# Fitting a helical minibinder to a thioredoxin family protein

The site on this thioredoxin family protein from Micrococcales posed a mixed chemical problem. A strand with exposed backbone ran beside a helix, and a binder had to cover their nonpolar side chains while accommodating the polar and charged groups among them.

Target sequence: MGENEAMAHLNLTEADIDSTAQENPLVVLYFWAPWCAPCKQFGPIFEEVAGRHSDVVFAKVNADDNPGAIERFGVKSIPTIVILKGGDPVYNEAGVMNDLSFDTLVRMVGA

Starting 75-residue binder: QSDRATEQRITRLLLRGFDRKVERIEKEAGEDGELSEEDLEEIERIQEEMAEAYRKWRNDEEARELLEAFLEANQ

Predicted complex (target, then binder):
């Protein structure tokens, strides 16, 4: 996959999540939708942090297009970040984070 | 699974601690709210401390077991 060149993230569907998690030790999933107003605030933060961690897969998952993923991860509201480490969910929280907090989160779970 | 839930709780606690330390630094910055180079260096040190603390809790089975017992008792 040609991730992290012009844009620092992937766009995944529910069908791609398992294979991506098998191929990559750390995967950060960002659940979003075009109608999500708080996603306007968090989207740029997600992109900025993704650019700082080229060894980590950052992926957007459109909630409208992926109801199976929403159900699978128990996503109740968006934006939500789910982090998979070795394919296992180690973080699952809704809400907007600032860039320092999100960057620190990725550093911690990657450690 | 309890290991995943405990890891998420540890992560929240550490991130909360990071946020509080940074908030303090930001409040103590000048009235314009600009962070000095020294403040930015301190924030990076705190990030490293959080990553090290996370790694220590993950790799130290005795410390992890004690934390898990504490969290279970205080649910």
């Amino acid at each position: 996959m040609g991730e992290n060149e012009a844009m620092a993230h992937l766009n995944l569907t529910e069908a791609d999540i398992d294979s991506t998690a098998q191929e990559n030790p750390l995967v950060v999933l960002y659940f979003w939708a075009p109608w999500c107003a708080p996603c306007k605030q968090f989207g740029p933060i997600f992109e900025e942090v993704a650019g700082r961690h080229s060894d980590v897969v950052f992926a957007k998952v459109n909630a409208d297009d992926n109801p199976g993923a929403i159900e699978r991860f128990g996503v109740k509201s968006i934006p939500t970040i789910v982090i998979l480490k070795g394919g296992d969910p180690v973080y699952n929280e809704a809400g907007v984070m600032n860039d320092l907090s999100f960057d620190t989160l990725v550093r911690m779970v990657g450690a | 699974q309890s290991d995943r839930a405990t890891e998420q709780r540890i992560t929240r606690l550490l991130l909360r601690g990071f946020d509080r330390k940074v908030e303090r630094i930001e409040k103590e910055a000048g009235e314009d709210g600009e962070l000095s180079e020294e403040d930015l260096e301190e924030i990076e040190r705190i990030q490293e401390e959080m990553a090290e603390a996370y790694r220590k809790w993950r790799n130290d089975e005795e410390a992890r077991e004690l934390l898990e017992a504490f969290l279970e008792a205080n649910q």

All structures and outcomes here were computed predictions, not measurements.

The binder's first helix lay across target residues D88 to E93 and reached the target helix, which the binder's second helix also touched. Each step changed the current lead, meaning the best design up to that point.

## Step 1: Q8L/I43L

The Q8L/I43L variant's predicted grip was far looser than the starting design's. Binder Q8 had rested against target Y91 and hydrogen bonded to the N92 backbone, while binder I43 met target L100. A leucine side chain cannot hydrogen bond, but with no reliable placement of the variant, neither change could be singled out.

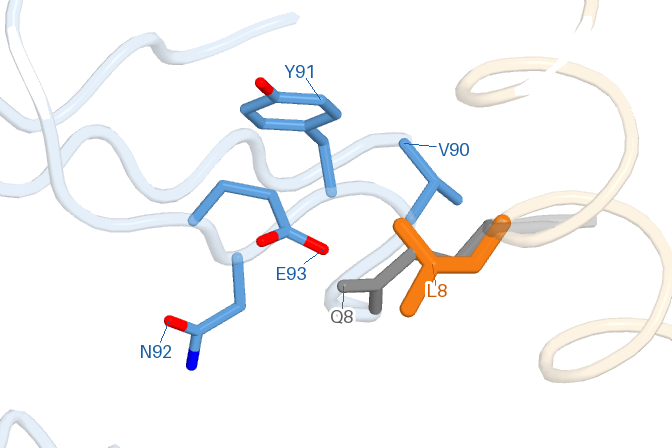
Q8L beside target Y91 and N92, with the old side chain gray, the new one orange and target residues blue. Dashes in these pictures mark polar contacts in a single prediction; the discussion ignores those that don't recur across predictions.

## Step 2: Q8S

With Q8S, modelled binding was weaker than in the current lead. Serine kept the contacts with target Y91 and the N92 backbone, so the local picture explained little. Farther away, binder F18 lost target S101, and binder M50 lost target T104.

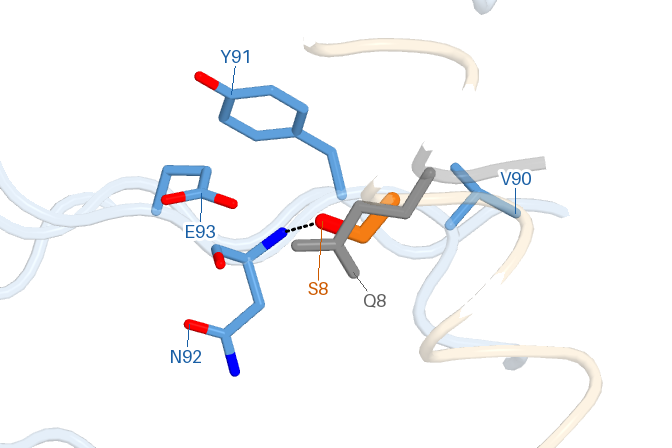
Q8S with target V90 through E93.

## Step 3: A51I

A51I was predicted to perform about like the current lead and was not kept. On the second helix, alanine had only grazed target R107, M108 and A111. Isoleucine settled against R107 and M108, and binder Q8 gained a hydrogen bond to the target's P89 backbone. Binder M50 lost target T104, perhaps offsetting those gains.

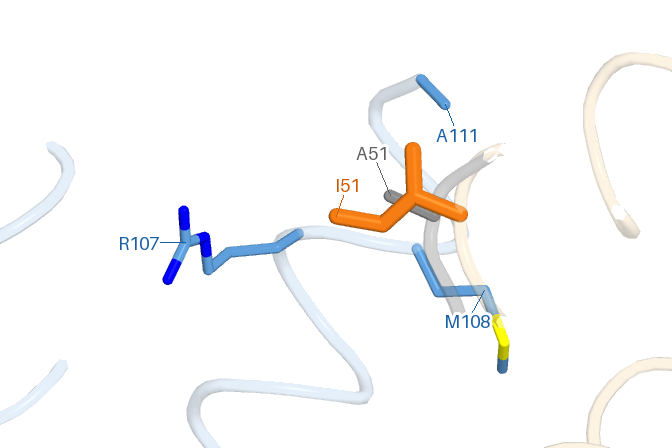
A51I near target R107, M108 and A111.

## Step 4: T11S/Q47E

T11S/Q47E made predicted binding far worse, leaving no dependable bound arrangement. Binder T11 had touched target Y91, and binder Q47 had hydrogen bonded to target D103 and T104. Serine removed a methyl group, while glutamate could have brought a negative charge near D103. Either might have hurt.

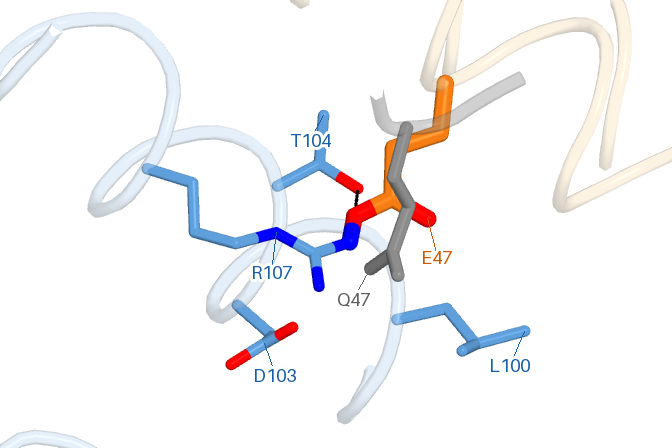
Q47E with target D103, T104 and R107.

## Step 5: F18L/I43Y

With F18L/I43Y, predicted binding dropped sharply. Binder F18 had covered target L100, S101 and T104, sharing L100 with binder I43. Shrinking one side chain while enlarging the other may have spoiled their joint fit, though the complex was too uncertain to show it.

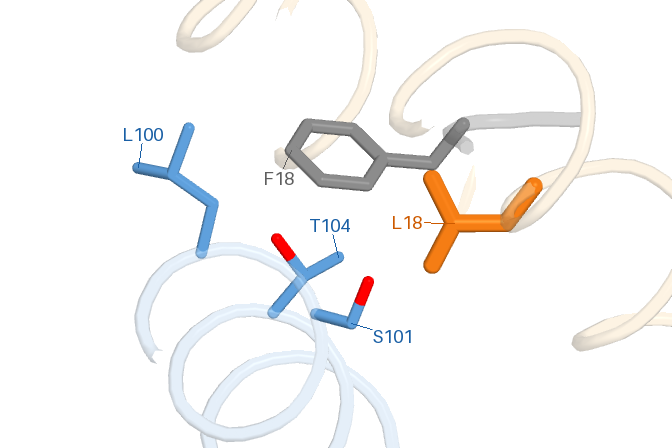
F18L beside target L100, S101 and T104.

## Step 6: R4L

The R4L variant's modelled grip was tighter, and it became the current lead. Near the start of the first helix, arginine had formed a salt bridge with target D88. Leucine instead lay against target P89, V90 and Y91, suggesting that covering this nonpolar patch was worth more than the ion pair. Binder T11 also gained target M108, while binder L15 and F18 lost target S101.

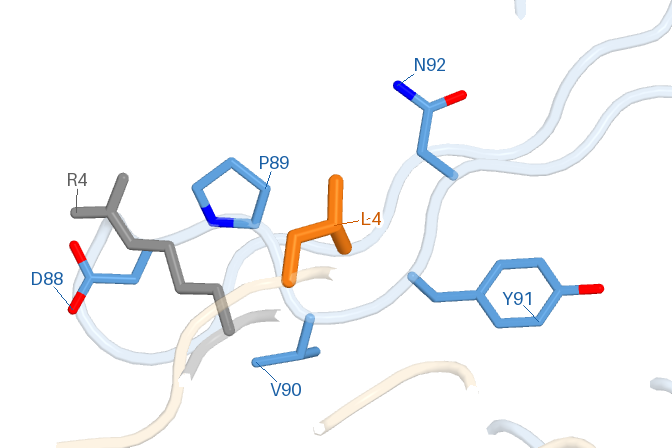
R4L along target D88 through N92.

## Step 7: E7R/Y54R

In the E7R/Y54R variant, computed binding was far weaker than in the current lead. Binder position 7 still touched target V90. Binder Y54 had covered target M108 and V109, but arginine retained only M108, and binder T11 lost M108. Added positive charge near this greasy patch and target K85 was a plausible cause, although the changes were not separated.

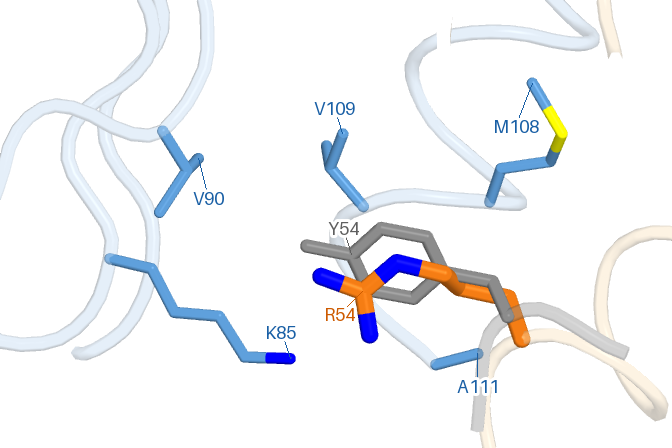
Y54R with target K85, M108 and V109.

## Step 8: T11N/Q47W

T11N/Q47W was predicted to underperform the current lead by a wide margin. Binder T11 had been sitting against target L105 and M108, an unpromising setting for a polar amide. Tryptophan replaced the hydrogen-bonding amide of binder Q47 with a bulky ring system. Without a trustworthy complex, both explanations stayed tentative.

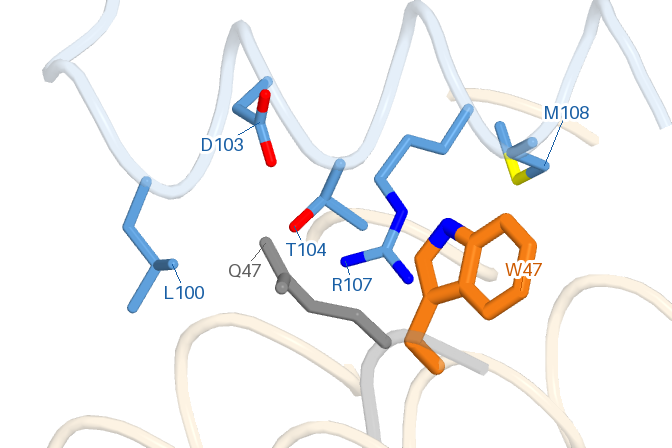
Q47W near target D103, T104 and R107.

## Step 9: Q1H/Y54W

Q1H/Y54W made modelled binding worse. Binder position 1 had no lasting target contact either way. Binder W54 kept target M108 and V109 and added V90, while binder Q47 gained a hydrogen bond to target R107. These added contacts did not explain the decline.

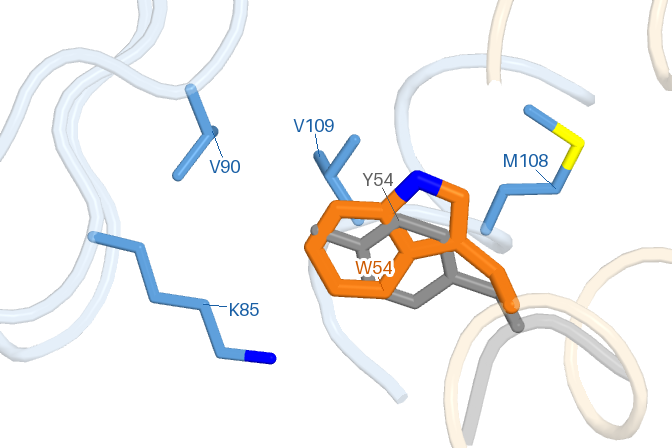
Y54W beside target V90, M108 and V109.

## Step 10: Q47I/A51G

With Q47I/A51G, expected binding fell steeply. Isoleucine still touched target R107 but lost glutamine's hydrogen bonds to D103 and T104. Glycine hardly reached the target and may have destabilized the second helix. A new salt bridge from binder E44 to target R107 apparently could not compensate.

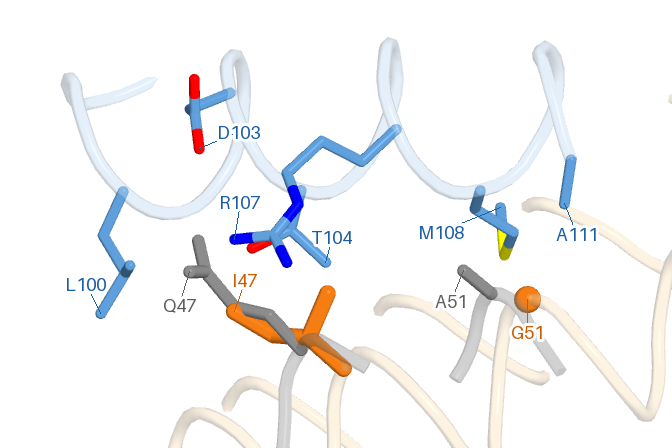
Q47I/A51G with target D103, T104, R107 and M108.

## Step 11: E44R/R55A

The E44R/R55A variant's predicted grip was about the same as before, so the current lead stayed. Binder position 44 went from brushing target R107 to placing a like charge nearby, and position 55 largely withdrew from target A111. Both second-helix positions seemed peripheral enough to tolerate this.

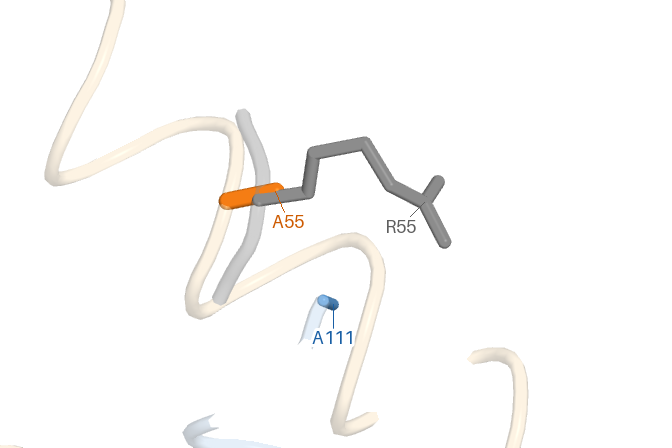
R55A next to target A111.

## Step 12: L4R/D60S

In the L4R/D60S variant, modelled binding was weaker than in the current lead. Arginine recovered its salt bridge with target D88 but gave up P89, V90 and Y91. Binder loop position 60 made no steady target contact, so the reversal at position 4 was the likelier cause, consistent with step 6.

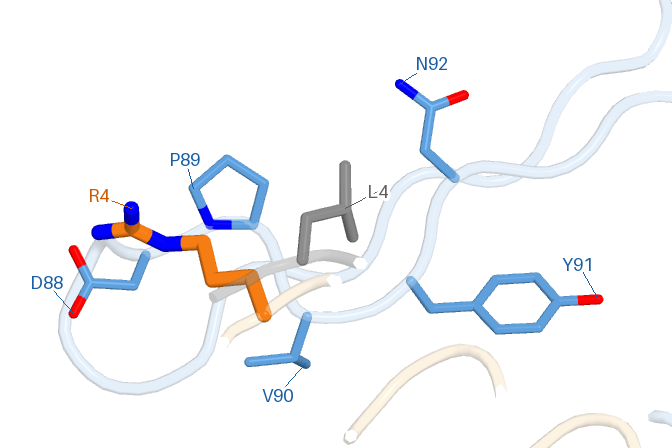
L4R along target D88 through N92.

## Step 13: E7W/L14K

E7W/L14K underperformed the current lead in the prediction. Tryptophan only skimmed target V90, where glutamate had rested. Lysine kept leucine's contact with target M108 but brought a charge toward that nonpolar side chain. Binder Q8 also lost a hydrogen bond to target E93. Any of these could have contributed.

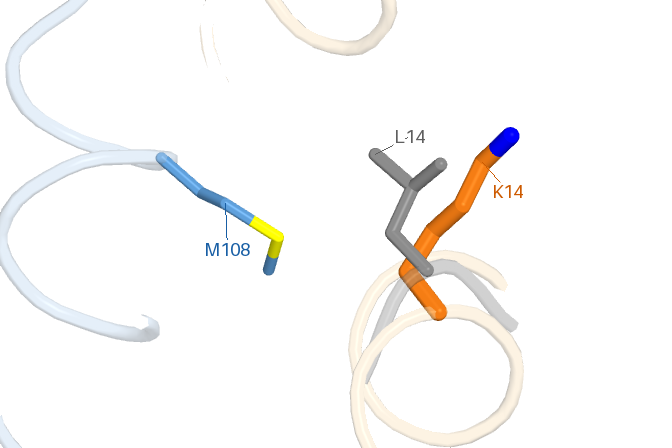
L14K beside target M108.

## Step 14: E7S/Q8S

E7S/Q8S made little difference to predicted binding and was not carried forward. Binder S7 traded packing against target V90 for a hydrogen bond to its backbone. Binder S8 kept the bond to target N92's backbone and touched E93, but lost glutamine's packing against Y91 and N92 and its hydrogen bond to E93. Binder T11 lost target M108. Gains and losses may have balanced.

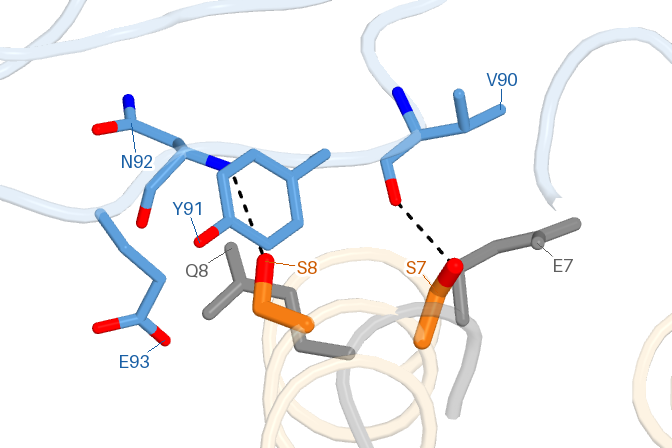
E7S/Q8S with target V90 through E93.

## Step 15: Q8S

With Q8S alone on the R4L background, computed binding went down. Serine again held the target's N92 backbone while giving up Y91 and the hydrogen bond to E93. Binder R12 gained packing against target E93, but binder E7 lost target V90. The comparison suggested that E7S had offset a cost in step 14.

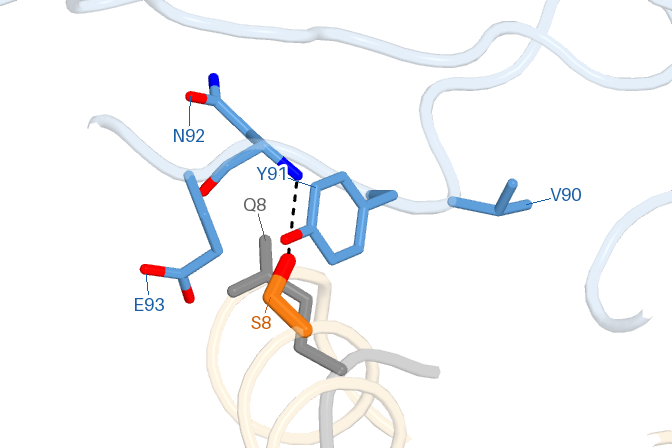
Q8S beside target Y91, N92 and E93.

## Step 16: Q8S/T11L

The Q8S/T11L variant's predicted grip was tighter, making it the current lead. Binder S8 behaved as in step 15. Where threonine had touched target L105 and M108, binder L11 also reached Y91 and V109, bridging strand and helix. Because Q8S alone had hurt, the gain pointed to T11L, probably through fuller hydrophobic packing.

Elsewhere, binder L15 and F18 regained target S101, binder E44 formed a salt bridge with target R107, and binder R55 lost target A111.

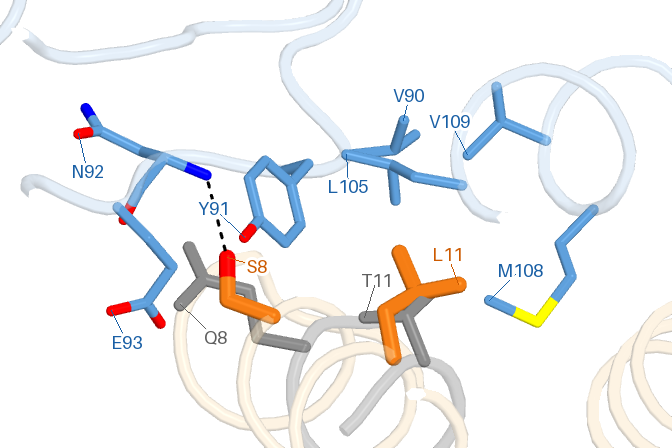
Q8S/T11L with target Y91, N92, L105, M108 and V109.

## Step 17: D3E/E61A

D3E/E61A was predicted to perform much like the current lead and was not kept. Neither binder position, one in a loop and the other in the third helix, steadily touched the target before or after.

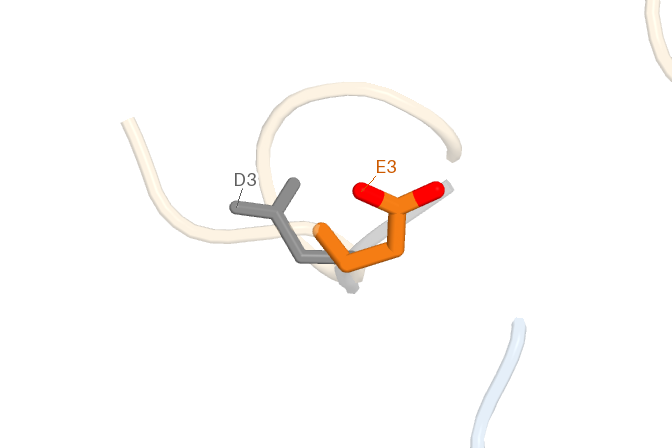
D3E, with no target residue close enough to draw.

## The overall best design: R4L/Q8S/T11L

The best design carried R4L/Q8S/T11L. It was predicted to bind better than the start, with a confidently modelled interface.

Final sequence: QSDLATESRILRLLLRGFDRKVERIEKEAGEDGELSEEDLEEIERIQEEMAEAYRKWRNDEEARELLEAFLEANQ

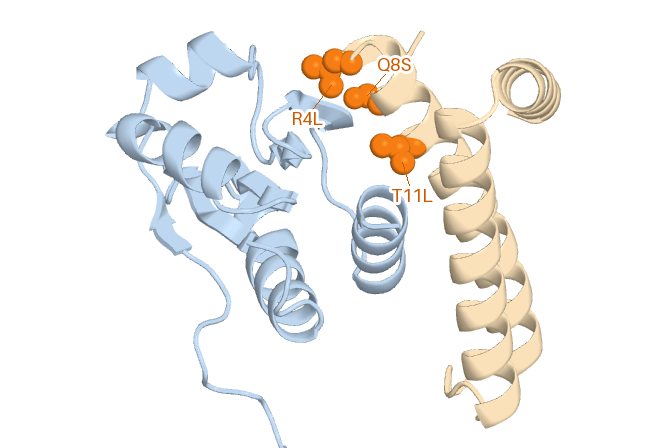
The final complex, with the target pale blue, the binder pale orange and the R4L/Q8S/T11L side chains as orange spheres.

## What this target wants from a binder

The predictions favored leucine at binder position 4, over target P89 to Y91, and at position 11, between target Y91 and the helix residues L105, M108 and V109. Binder L14, L15, F18, I43, M50 and Y54 completed the nonpolar face, though none was changed alone.

Among the binder's polar residues, the predictions favored keeping Q47 for its hydrogen bonds to target D103 and T104. Every variant replacing it fared far worse, always with a second change present. Binder position 8 suited a side chain able to hydrogen bond to the target's N92 backbone. Glutamine beat serine in direct comparisons and was never tried alongside L11. Binder R12 and D19, paired with target E93 and S101, went untested.

Combinations that put charge at binder positions 14 or 54, or a more polar residue at 11, were disfavored. Extra bulk at 51 or 54 brought no predicted gain despite added contacts, and changes at the rim or away from the interface offered little.